The target was an HTH tetR-type domain-containing protein.

Target sequence: MLESNKRRKTKAIIERAMVSLLHKQSFDHITTVQLAQAAGISRSSFYTHYKDKYDMIERYQQNLFHQLGYIFENNQEDIQTAITEVFQFLQLEPLLAALLTENGTKEIQNFLRHKLQVMLADSLQDRFSRRVYNHFEKEYSRVFLANAFFGVCQMWIARGKKKVLNK

Starting binder sequence: GPLEENKAQMQGPLDELGQSDHPEVQAAYQGARDALDAFYDAARDHPDDFDLIMDALDDVADALRELLKKKEENN

All structures and binding effects described here were predicted by computation, and none was measured experimentally.

The first step, N6E+E72K, altered both ends of the binder. In helix 1, Asn6 had hydrogen-bonded to the backbone of target Asn147 and rested on Gly151; in helix 3, Glu72 had hydrogen-bonded to target Asn134, near Glu137. All told, the variant was predicted to bind far more weakly, and the starting design remained the parent. No reliable binding arrangement emerged. A charge pressed against the target at position 6 may have been costly, but neither replacement was tested alone.

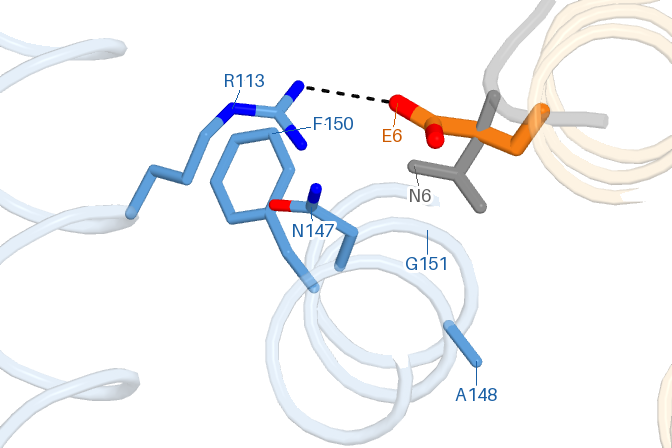
N6E is shown near target Asn147 and Gly151, with the old side chain gray, the new one orange and target residues blue. Throughout, dashed lines are the polar contacts of just the one model drawn; the text follows the consensus of the predictions, so the two can differ.

Next, P13Q replaced a helix 1 proline whose backbone had hydrogen-bonded to target Tyr140. Bearing this replacement, the binder was predicted to bind more strongly, and it became the parent. Gln13 only grazed target Tyr140 and Phe144, so the contacts explained little. Proline lacks the amide hydrogen that helical bonding uses, and its removal probably steadied the helix.

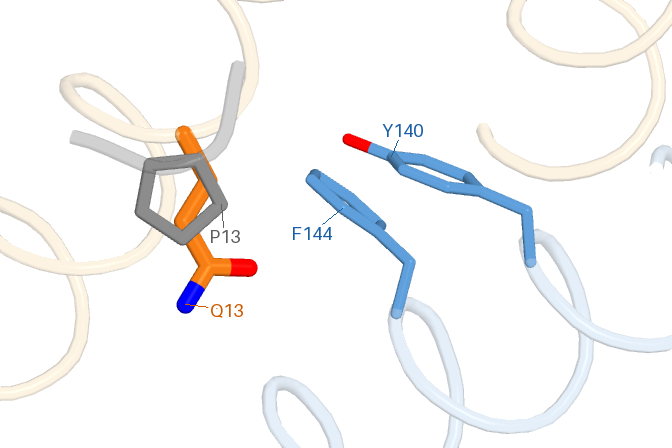
P13Q is shown beside target Tyr140 and Phe144.

L17V+L57F changed two leucines: Leu17 in helix 1, against target Tyr140, and Leu57 in helix 3, against target Leu145 and Phe149. The computed verdict was destabilizing for binding, and the pair was dropped. Both new side chains kept the same partners, suggesting a poorer fit from the larger ring or from valine, which favors helices less.

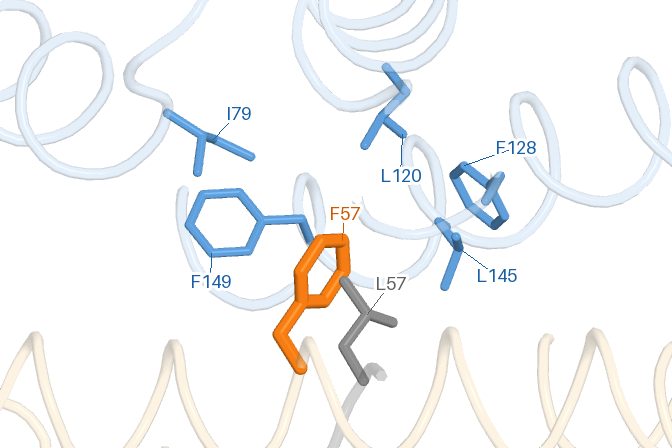
L57F is shown among target Leu120, Leu145 and Phe149.

E5D shortened an acidic helix 1 side chain lying near the like charge of target Glu102. All told, modelled binding was essentially no different, and the parent stood. Asp5 made no lasting contact, so the repulsion it escaped had probably mattered little.

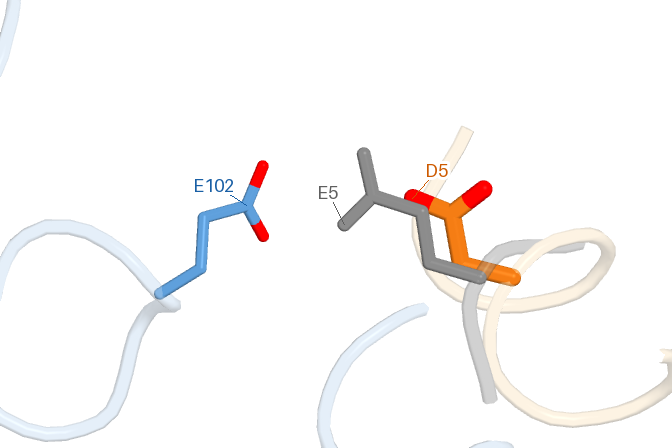
E5D is shown with target Glu102.

In L17V+I53L+L68F, binder Leu17 had touched target Tyr140, while in helix 3 Ile53 had brushed target Val152 and Trp156 and Leu68 had leaned on target Glu137. With these replacements, the binder had about the same predicted affinity and was not retained. Val17 kept its partner, Leu53 settled on target Trp156, and Phe68 spanned target Glu137 and Tyr140. Binder Phe50, Asp58 and Leu64 each lost a contact, so gains and losses may have cancelled.

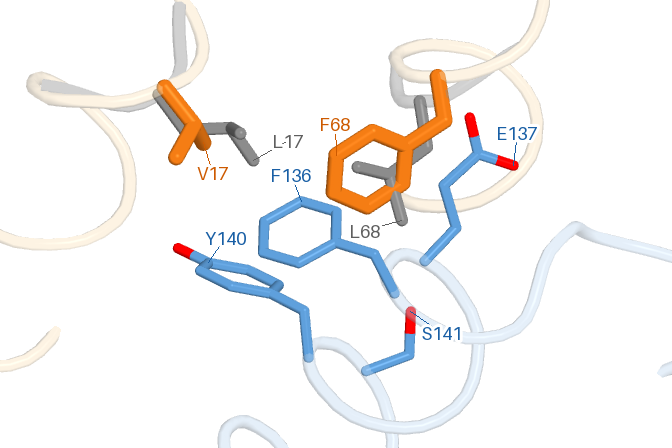
L68F and L17V are shown around target Glu137 and Tyr140.

F50W+A61M enlarged two helix 3 residues: Phe50, against target Gln80 and Trp156, and Ala61, against target Phe128 and Leu145. The change was predicted to destabilize binding and was set aside. Trp50 added target Ile83 and Phe149, and Met61 added target Leu124, but the binder's loop residue Pro47 lost its backbone hydrogen bond to target Trp156 and its contact with Arg159. In this parent, the combined bulk may have unseated the loop.

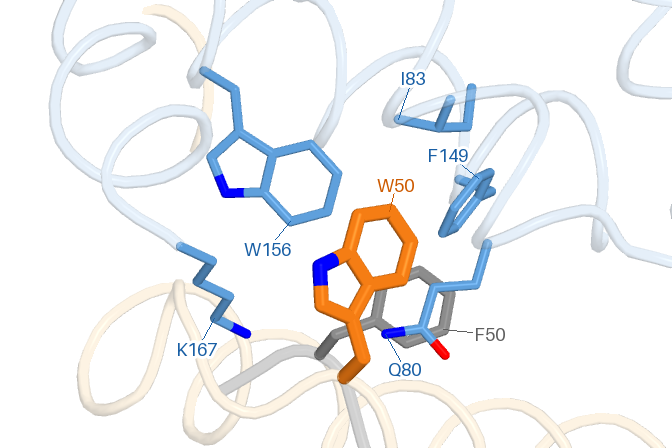
F50W is shown among target Gln80, Ile83, Phe149 and Trp156.

L68A trimmed the helix 3 leucine lying against target Glu137. Overall, the variant was expected to bind more weakly, and leucine stayed. Ala68 still reached that glutamate, but binder Leu64 shifted from target Tyr140 to Leu145. A large side chain at position 68 apparently supported the surrounding packing.

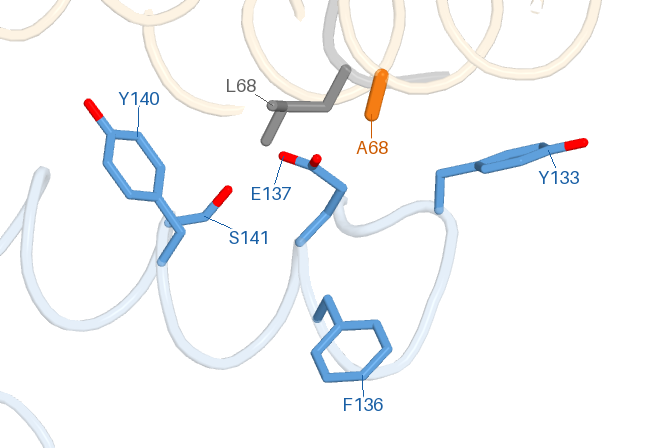
L68A is shown near target Phe136, Glu137 and Tyr140.

A43K replaced a helix 2 alanine in light contact with target Val152 and Met155. Bearing lysine there, the binder was predicted to bind far less strongly, and the parent was kept. The complex could not be modelled with confidence. A long, charged side chain probably found neither room nor enough water against this nonpolar patch.

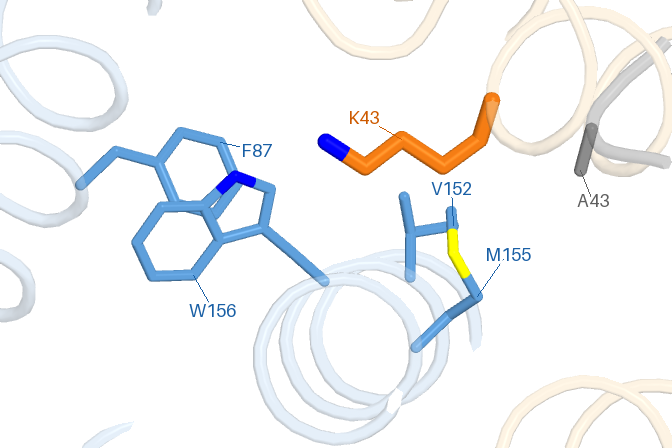
A43K is shown beside target Val152, Met155 and Trp156.

F50W+R65L revisited binder Phe50, on target Gln80 and Trp156, and changed helix 3 Arg65, which had lain against target Val132, Tyr133 and the similarly charged Arg131. The computed verdict was stabilizing for binding, and this variant became the parent. Trp50 additionally reached target Ile83, Thr84 and Phe87, while Leu65 nestled among target Arg127, Phe128, Tyr133 and Ser141. Binder Asp62 and Lys69 formed salt bridges with target Arg127 and Glu137, respectively. Exchanging repulsion for nonpolar packing plausibly helped, although the tryptophan's share could not be separated.

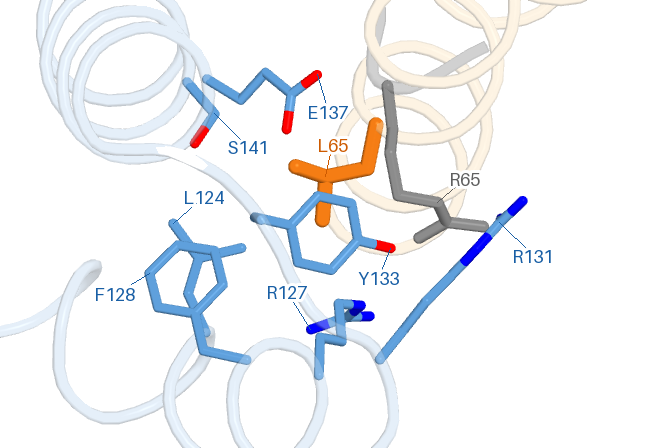
R65L is shown among target Arg127, Phe128, Arg131 and Tyr133.

L68Q put an amide in place of the leucine that now touched target Glu137 and Tyr140. All told, the variant bound more weakly in the prediction and was discarded. Gln68 hydrogen-bonded to target Ser141 but left Tyr140, and binder Leu65 lost some packing. The new bond probably did not repay the cost of stripping water from a polar group.

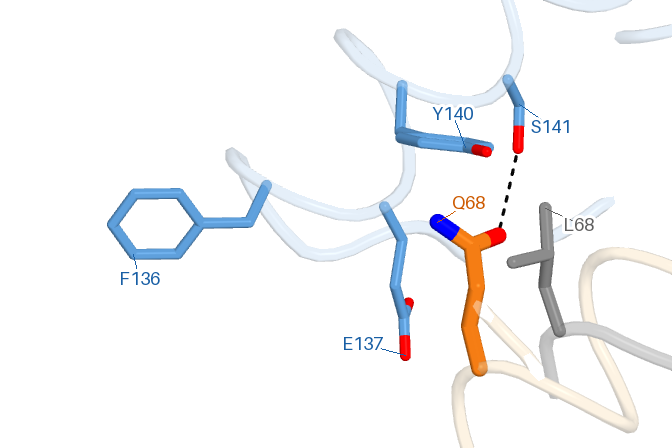
L68Q is shown with target Glu137, Tyr140 and Ser141.

L64R+K69R introduced two arginines into helix 3. Leu64 had covered target Tyr140, Ser141 and Phe144; Lys69 had touched target Arg131 and Tyr133, bonded to the Val132 backbone and paired with Glu137. With both replacements, the binder had lower predicted affinity, and neither was kept. Arg64 hydrogen-bonded to target Ser141 but lost Tyr140, while Arg69 merely skimmed target Tyr133. Either a charge in the aromatic patch or the broken salt bridge could have been responsible.

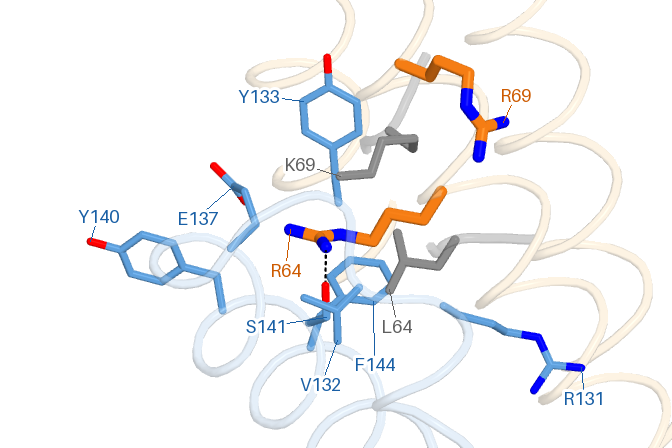
L64R and K69R are shown near target Tyr133, Glu137, Ser141 and Phe144.

E5L+Y40D+D48N involved binder Glu5, near target Glu102; Tyr40 in helix 2, grazing target Ala148; and Asp48 in the following loop, grazing target Arg159. The predicted effect was strongly destabilizing for binding, so the parent stood. Leu5 and Asp40 had no persistent partners, Asn48 met target Val164, and binder Leu36 and Pro47 lost contacts. Aspartate, a poor helix former, may have disturbed helix 2 beside a nonpolar surface, though its effect was not isolated.

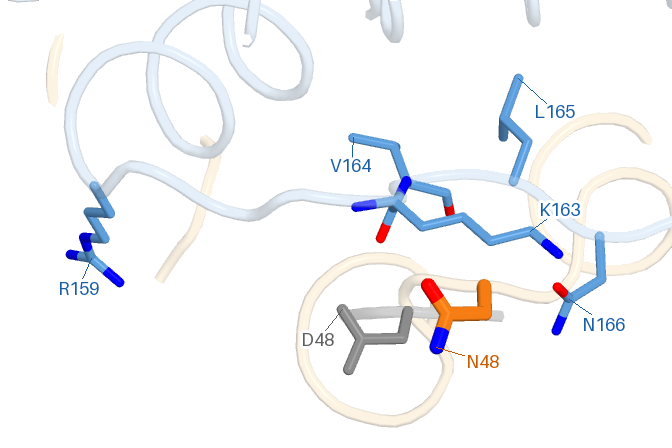
D48N is shown with target Arg159 and Val164.

Q13P+W50Y+E72S changed binder Gln13, by now hydrogen-bonded to target Tyr140 and touching Phe144; Trp50, in the target pocket between Gln80 and Trp156; and Glu72, near target Glu137. Altogether, the variant was computed to bind more weakly and was dropped. Pro13 only brushed target Tyr140, Tyr50 missed target Ile83 and Thr84, and Ser72 had no steady partner. Restoring proline and underfilling the pocket were both plausible costs.

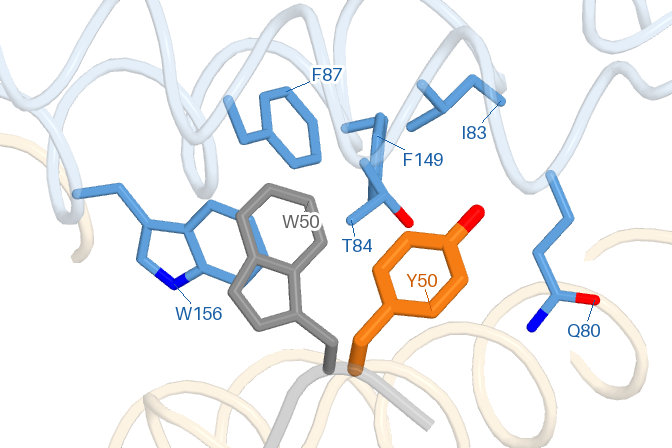
W50Y is shown among target Gln80, Ile83, Phe87 and Trp156.

In N6I+A61M+L68F, binder Asn6 had contacted target Gly151 and the Asn147 backbone, Ala61 had touched target Leu145, and Leu68 had lain on target Glu137 and Tyr140. Bearing all three replacements, the binder was predicted to bind more strongly and became the parent. Ile6 gave up the hydrogen bond but kept target Gly151, Met61 extended to target Ser123, Leu124 and Arg127, and Phe68 retained both partners. Greater nonpolar burial probably helped. Met61 and Phe68 had each appeared earlier without a net gain, so either Ile6 or the changed surroundings may have mattered.

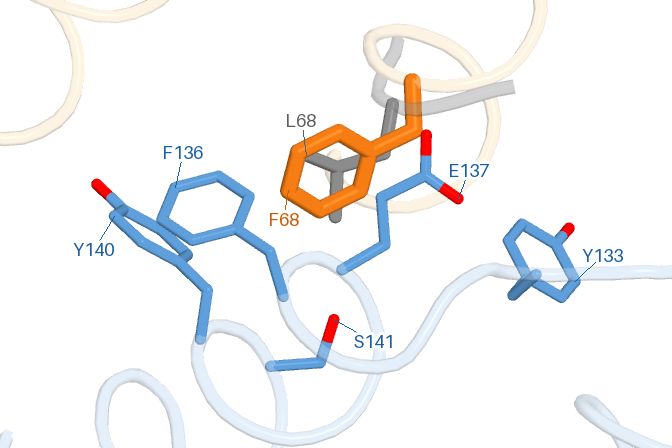
L68F is shown beside target Glu137 and Tyr140.

I6T+Q13Y+D58Q altered binder Ile6, on target Gly151; Gln13, whose backbone bonded to target Tyr140; and helix 3 Asp58, paired with target Arg127. The modelled verdict was strongly destabilizing for binding, and the parent remained. Thr6 hydrogen-bonded to target Gln154, Tyr13 reached target Phe144, and Gln58 traded the salt bridge for contact with target Phe128. Losing that charge pair may have hurt, but the contacts did not clearly explain so large a decline.

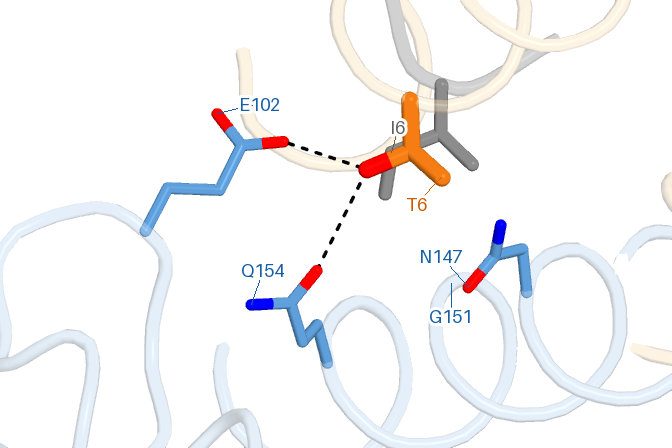
I6T is shown near target Gly151 and Gln154.

M61D+L65R+F68L reworked helix 3, where Met61 and Leu65 had flanked target Arg127 and Phe68 had covered target Glu137 and Tyr140. All told, the variant was predicted to bind more weakly and was not adopted. Asp61 hydrogen-bonded to target Ser141 but sat against Leu124 and Leu145, Arg65 again approached target Arg131, and Leu68 lacked the contact with target Tyr140. Charge burial and renewed repulsion were likely contributors.

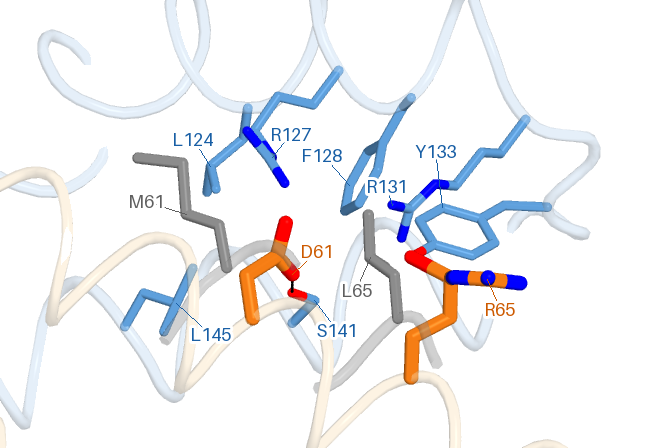
M61D and L65R are shown among target Leu124, Arg131, Ser141 and Leu145.

The best design therefore carried N6I+P13Q+F50W+A61M+R65L+L68F. Its interface was modelled with confidence, and its predicted binding was far stronger than that of the starting design.

Final binder sequence: GPLEEIKAQMQGQLDELGQSDHPEVQAAYQGARDALDAFYDAARDHPDDWDLIMDALDDVMDALLELFKKKEENN

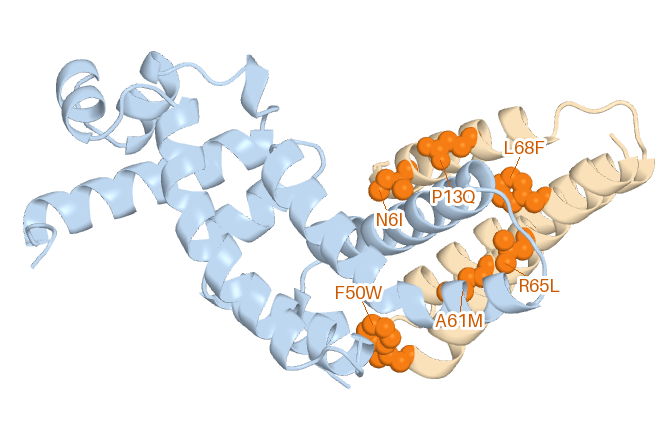
The final complex is shown with the target pale blue, the binder pale orange and side chains that differ from the start as orange spheres.

The predictions favored a broad nonpolar binder face. Met10, Leu14, Leu17 and Leu64 covered target Tyr140 and Phe144, while Phe39 and Tyr40 covered target Ala148 and Val152. Single replacements supported glutamine over proline at binder position 13, alanine over lysine at 43, and a large hydrophobic residue at 68. Combined replacements supported, less directly, isoleucine at 6, tryptophan at 50, methionine at 61 and leucine at 65, with acidic residues at 58 and 62 facing target Arg127 in the best design. The predictions disfavored variants that placed charges at binder positions 6, 40, 43, 61 or 64, or arginine at 65 beside target Arg131, even where a new hydrogen bond formed.